Biochemist: What is the target, and where does the binder sit?

Structural biologist: It is an (S)-ureidoglycine aminohydrolase cupin domain-containing protein from Actinomycetes, possibly just one domain of it. The binder, a nanobody, sits on several strands and adjoining loops that mix hydrophobic and polar side chains. All structures and binding effects here are computed and would need confirming by experiment.

Biochemist: These are the sequences, numbered sequentially rather than by an antibody scheme.

Target: MRKSQIDATEYEPFLEDGQQLGEVHWLRQSSGAEVVHLAGVWRISPEEAPESFEYPFETEETIHVLEGSVTIDVPGAEPLFLTEGDIASFTKGTVSTWTVQAPFRKFFVCS

Starting nanobody: EVQLVESGGGLVQAGGSLRLSCVASGIDVEDDYLAWYRQPPGNERDWVATIGGDKTKYADSVKGRFTVSRDNAKNTLYLQMNSLEPEDTATYYCWDRNKPIWGQGTLVTVSS

Here is the predicted structure of the unmutated complex.
Amino acid sequence: MRKSQIDATEYEPFLEDGQQLGEVHWLRQSSGAEVVHLAGVWRISPEEAPESFEYPFETEETIHVLEGSVTIDVPGAEPLFLTEGDIASFTKGTVSTWTVQAPFRKFFVCS
Amino acid sequence: EVQLVESGGGLVQAGGSLRLSCVASGIDVEDDYLAWYRQPPGNERDWVATIGGDKTKYADSVKGRFTVSRDNAKNTLYLQMNSLEPEDTATYYCWDRNKPIWGQGTLVTVSS
Repeated sequence: MRKSQIDATEYEPFLEDGQQLGEVHWLRQSSGAEVVHLAGVWRISPEEAPESFEYPFETEETIHVLEGSVTIDVPGAEPLFLTEGDIASFTKGTVSTWTVQAPFRKFFVCS
Repeated sequence: EVQLVESGGGLVQAGGSLRLSCVASGIDVEDDYLAWYRQPPGNERDWVATIGGDKTKYADSVKGRFTVSRDNAKNTLYLQMNSLEPEDTATYYCWDRNKPIWGQGTLVTVSS
């Protein structure tokens, strides 16, 4: 059993392709041969946020936007705009491009 | 079979050094996001250090004392721990985000 808060202050760097892309506060980092379960809060500041970035969904992922907004572009679909309070879910294997309006925070669950 | 196996833990006096290894088998960890965590007795697991691509990051409590590195040819992640303090006493775990998978841990005890 794990408990935390969406306004937790303990974050670690989130690295992608050898670059820092925001920070993460992990709630769950479970793994097993047949089970993936990752959960936490990801944040990115205006100073860190790139204009856009590629985000391949390597797991099933569900998010709840806690702060800021994002446009998520998936080839062959209309752009998805999410703002504070919105929830969305994405299928493993989806390739996306994220345009974040920082400061941005999301709660996420990957499985 | 797929696993990460930590080794190199043990008993060491304060001010001493240890080098931990995390060897991957059955999987390739080249270019993966790899991290060290530690769990002090009776406490939650804390982040220690991360390596992703060429970039390394450290928790404030270990900066300047610990160094994370990898040897892709040996499929191995390392943690060099210098100037050890009693507060560094913990079970140390490696984690590969890209799989994801945990190692089983190696115990480090730092005595004063």

Each step alters the best design so far, the parent. Do T50Y and G52R together give better affinity than the parent has?

Structural biologist: No, far poorer predicted affinity. In the binder's CDR2, Thr50 rests against target Leu15, while Gly52 skims target Leu15 and Gly18. The variant has no reliable placement. Two bulky side chains may crowd this close approach, though their effects can't be separated.

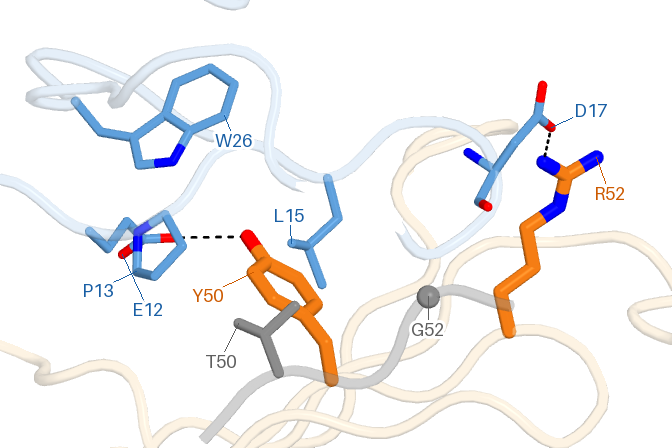
T50Y and G52R near target Pro13, Leu15 and Asp17, with old side chains gray, new ones orange and target residues blue. Each close-up shows one of several predicted models, with close polar atoms joined by dashes; the text counts only contacts that most of the models share.

Biochemist: How do you rate K57M with W95Y: positive, negative or null?

Structural biologist: Strongly negative, most likely. The binder's Lys57, in CDR2, touches target Pro13 and hydrogen-bonds to Gln20; its Trp95, in CDR3, lies against target Trp26 and Gln29. Methionine lacks the amine and tyrosine has a smaller ring. Either could explain why the modelled complex becomes uncertain.

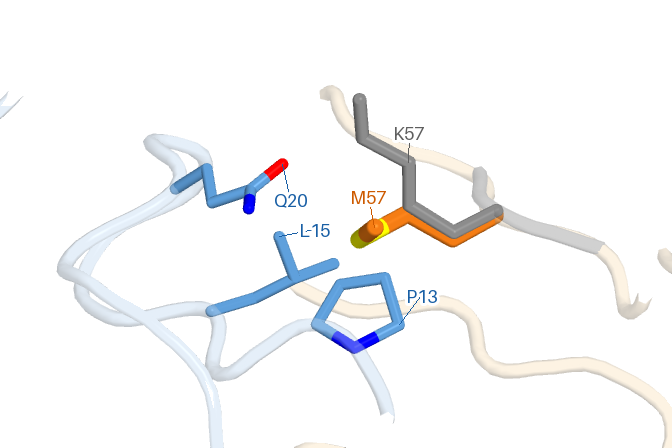
K57M, laid onto the parent's pose, near target Pro13, Leu15 and Gln20.

Biochemist: Is P100I likely to strengthen binding?

Structural biologist: No, it probably weakens it greatly. Pro100, in the binder's CDR3, nestles against target Ser31 and Val36, and its backbone hydrogen-bonds to Ser31. Isoleucine is also hydrophobic, yet yields no dependable arrangement, so proline's ring may be shaping the loop.

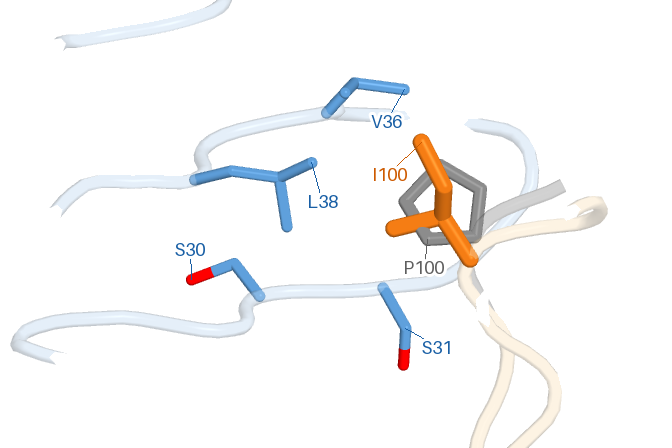
P100I near target Ser31, Val36 and Leu38.

Biochemist: Next door, is K99Q an improvement or a regression?

Structural biologist: Neither; it is predicted to perform on par. The binder's Lys99 has no lasting target contact, and glutamine only grazes target Val36. Elsewhere, binder Trp102 gains packing with target Ser31 as Pro100 loses it, and binder Tyr37 loses packing with target Gln29. The charge seems dispensable, but the parent stays.

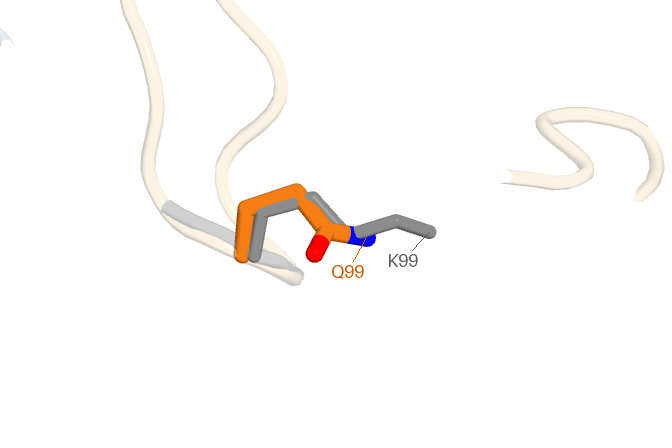
K99Q, with no target residue close enough to be drawn.

Biochemist: Is a variant with G52K and W95L going to bind worse?

Structural biologist: Yes, much worse, by prediction. Lysine adds a long chain where glycine approaches target Leu15, and leucine removes the broad ring lying against target Trp26 and Gln29. No convincing complex emerges, and either substitution could be responsible.

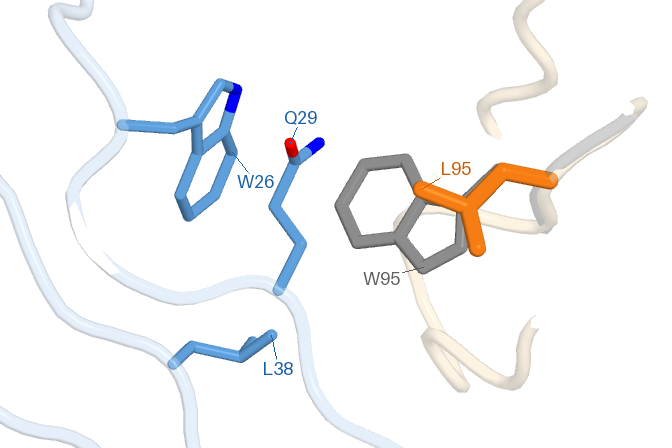
W95L, laid onto the parent's pose, near target Trp26, Gln29 and Leu38.

Biochemist: If P100T were the only difference, would binding remain the same?

Structural biologist: No, it is expected to fall sharply. Threonine offers a hydroxyl near target Ser31, but the binder's position becomes uncertain. Polar and hydrophobic replacements now fare alike, which points toward proline's shape or backbone restraint.

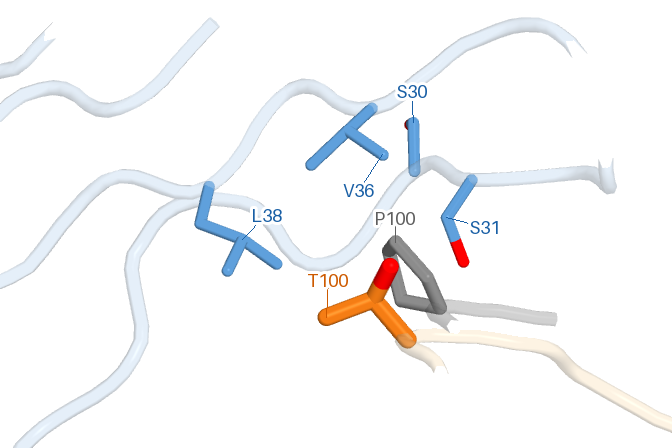
P100T near target Ser31, Val36 and Leu38.

Biochemist: Do K57L and R97Q give better affinity?

Structural biologist: No, far poorer computed affinity. Arg97, in the binder's CDR3, lies on target Phe14, hydrogen-bonds to Leu15's backbone and forms a salt bridge with Glu16. Glutamine removes that charge, while leucine at 57 can't hydrogen-bond to target Gln20. With no trustworthy complex, I can't divide the blame.

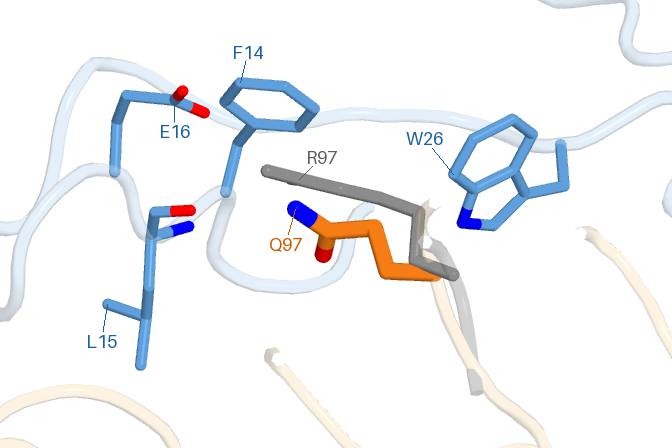
R97Q, laid onto the parent's pose, near target Phe14, Leu15 and Glu16.

Biochemist: How would you rate D54N with I101Y?

Structural biologist: Very negative, most likely. The binder's Asp54, in CDR2, only brushes target Gly18, as its Ile101, in CDR3, does target Ser31. Yet removing a charge and adding a ring leaves no credible placement. Such faint contacts don't explain the result.

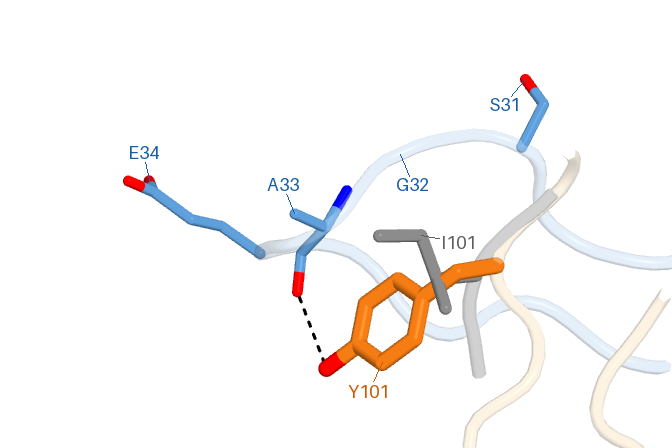
I101Y near target Ser31, Gly32, Ala33 and Glu34.

Biochemist: Are G52S and R97W likely to strengthen binding?

Structural biologist: No, they probably weaken it. Binder Ser52 meets target Leu15 and hydrogen-bonds to Gly18's backbone. Binder Trp97 covers target Phe14, Trp26 and Leu38, but gives up arginine's hydrogen bond and salt bridge. Meanwhile, binder Trp95 trades target Trp26 for Ser31. The new contacts apparently don't repay those losses, though neither substitution is isolated.

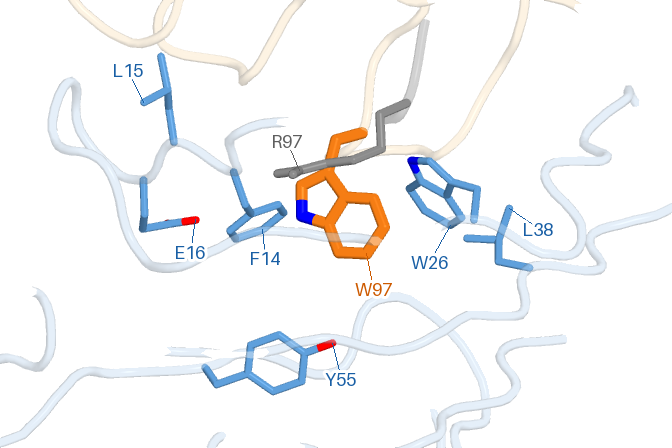
R97W near target Phe14, Glu16, Trp26 and Leu38.

Biochemist: Is Y33H with R97T an improvement or a regression?

Structural biologist: A large predicted regression. Tyr33, in the binder's CDR1, lies across target Phe14 and Leu15 and hydrogen-bonds to Pro13's backbone. Both replacements are shorter, and the complex can't be placed reliably, perhaps because two grips on the same strand loosen at once.

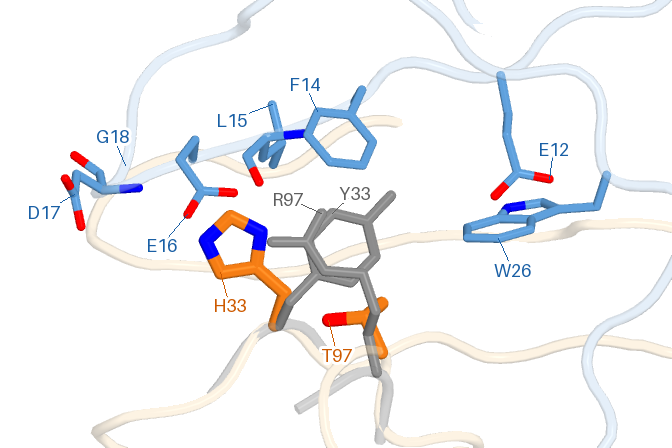
Y33H and R97T, laid onto the parent's pose, near target Phe14, Leu15 and Glu16.

Biochemist: Is Y33L on its own going to bind worse?

Structural biologist: Yes, worse in the prediction, with no well-defined complex. Leucine could suit target Phe14 and Leu15, but its side chain can't replace the hydrogen bond to Pro13. A polar group may matter here.

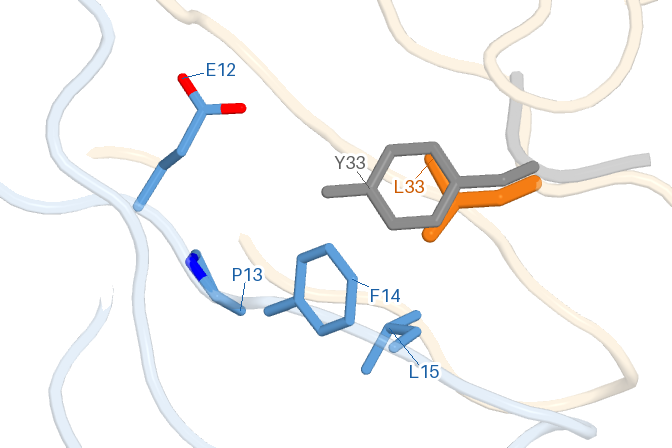
Y33L near target Pro13, Phe14 and Leu15.

Biochemist: With K57Y as the only difference, would binding remain the same?

Structural biologist: No, it is predicted to increase greatly. Tyrosine gives up lysine's hydrogen bond to target Gln20 but lies against Pro13, Leu15 and Gln20 together, so a broad ring seems to suit this patch. Binder Tyr33 also leaves target Pro13 and Phe14 to hydrogen-bond with the backbone of Asp17 and Gly18. This becomes the parent.

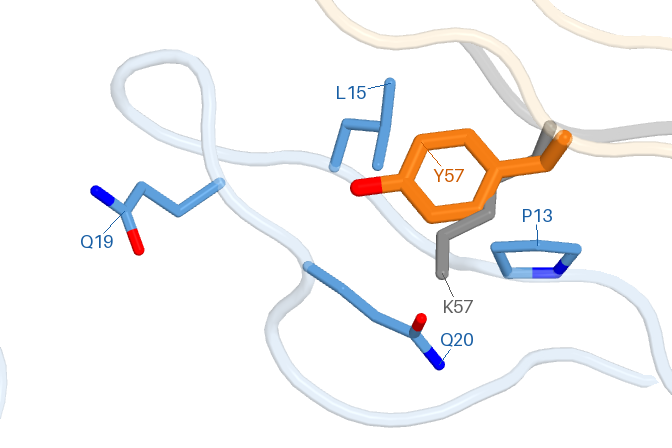
K57Y near target Pro13, Leu15 and Gln20.

Biochemist: Do Y33D and K55Q give better affinity than this new parent has?

Structural biologist: Yes, better predicted affinity. Binder Asp33 keeps contact with target Leu15 and the hydrogen bond to Gly18's backbone, dropping tyrosine's contacts with Glu16 and Asp17. In CDR2, Gln55 skims target Gly18, while lysine also skimmed Gln19. Binder Pro100 regains its backbone hydrogen bond to target Ser31. A compact acceptor may suit the target's loop, but neither substitution can take sole credit. Both carry forward.

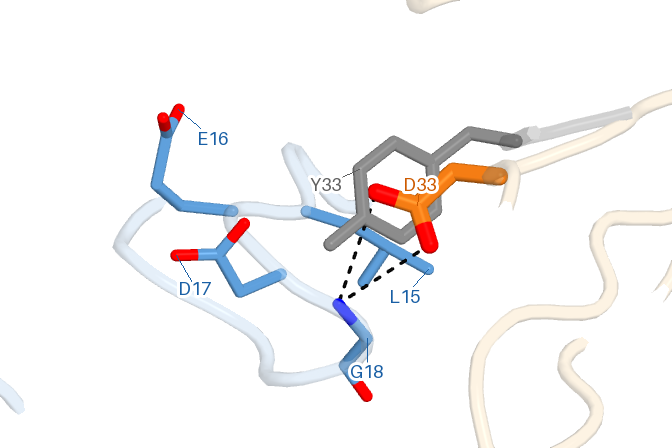
Y33D near target Leu15, Glu16, Asp17 and Gly18.

Biochemist: How do you rate G52K by itself?

Structural biologist: Strongly negative, most likely. Glycine still sits just off target Leu15 and Gly18, and lysine alone leaves the binder without a dependable placement. There may be too little room for a long side chain.

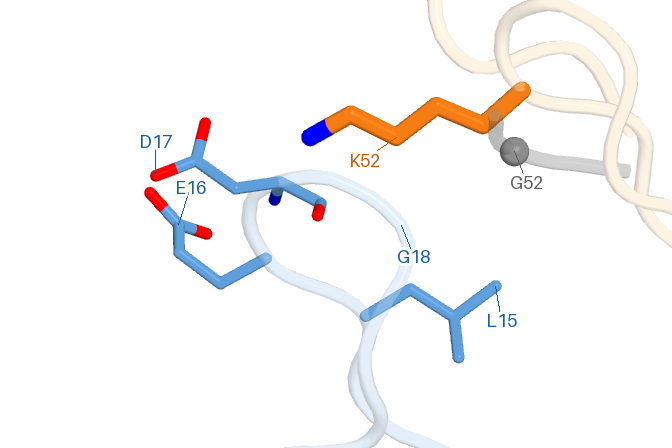
G52K near target Leu15, Asp17 and Gly18.

Biochemist: Is P100G likely to strengthen binding?

Structural biologist: No, it probably weakens it. Proline now fits against target Ser31, Val36 and Leu38. Glycine loses that packing and the backbone hydrogen bond, merely brushing target Ser30, Ser31 and Gly32. Proline seems to supply both a contact surface and a restrained loop.

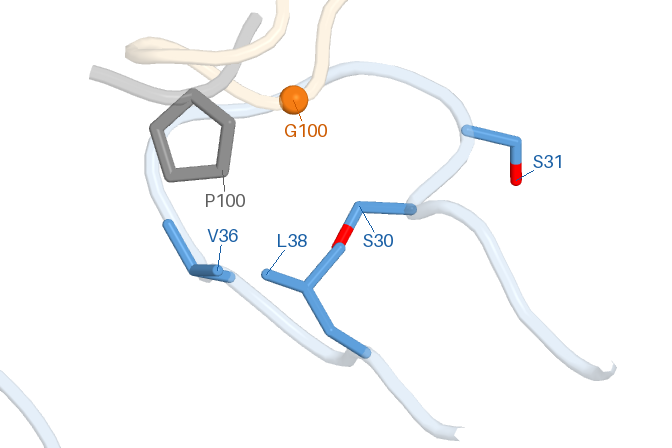
P100G near target Ser30, Ser31, Val36 and Leu38.

Biochemist: Is R97Q alone an improvement or a regression?

Structural biologist: Neither; it is computed to perform on par. In this parent, Arg97 only lies against target Phe14, without the salt bridge. Glutamine keeps that contact and adds a hydrogen bond to target Leu15's backbone. The charge looks unnecessary here, although that may not hold for the starting design. The parent stays.

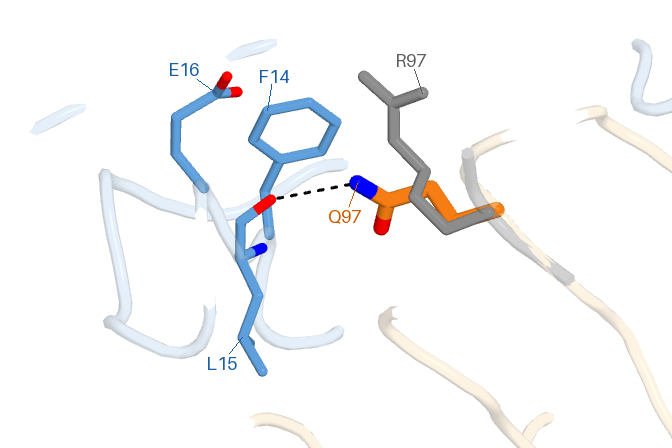
R97Q near target Phe14, Leu15 and Glu16.

Biochemist: Is the G52L variant going to bind worse?

Structural biologist: Yes, it is expected to bind far worse, and its position is uncertain. Even a hydrophobic side chain beside target Leu15 fares like lysine, suggesting that size or glycine's backbone freedom matters more than charge.

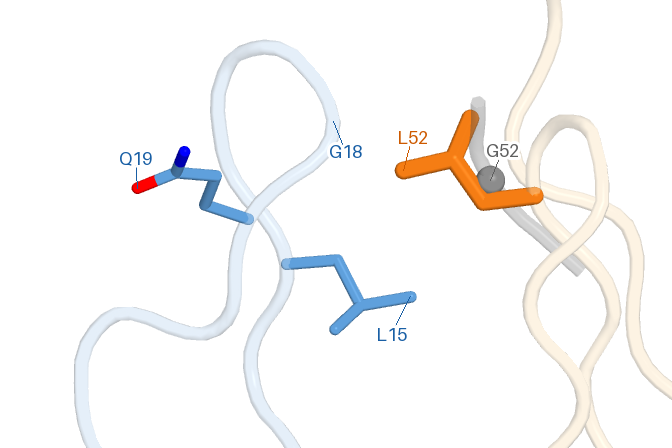
G52L near target Leu15, Gly18 and Gln19.

Biochemist: Which design is best overall?

Structural biologist: The one carrying K57Y, Y33D and K55Q. It is predicted to bind far better than the start, with a confidently modelled interface.

Final nanobody: EVQLVESGGGLVQAGGSLRLSCVASGIDVEDDDLAWYRQPPGNERDWVATIGGDQTYYADSVKGRFTVSRDNAKNTLYLQMNSLEPEDTATYYCWDRNKPIWGQGTLVTVSS

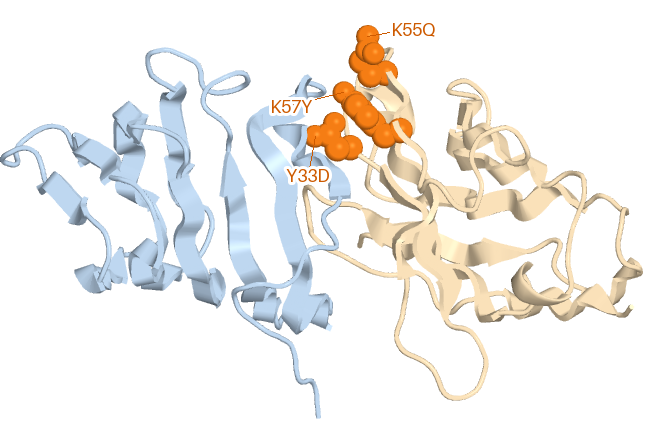
The whole final complex, with the target pale blue, the binder pale orange and side chains that differ from the start as orange spheres.

Biochemist: So what does this target want from a binder?

Structural biologist: The predictions favor tyrosine at binder position 57, spread over target Pro13, Leu15 and Gln20, and proline at 100, against target Ser31, Val36 and Leu38. Position 33 seems to suit a polar group that reaches the target's backbone, with aspartate favored alongside Gln55. At 97, arginine or glutamine can cover target Phe14.

Other binder contacts are never varied alone, so their importance is less certain. Thr50 meets target Leu15, and Trp95 meets target Gln29 and Leu38. From the framework, Tyr37 hydrogen-bonds to target Glu12 and Gln29, Trp47 lies against target Glu12 and Pro13, Trp102 holds target Gln29, and Glu44 forms a salt bridge with target Arg2.

The predictions argue against bulk at binder position 52, leucine at 33, and replacing Pro100.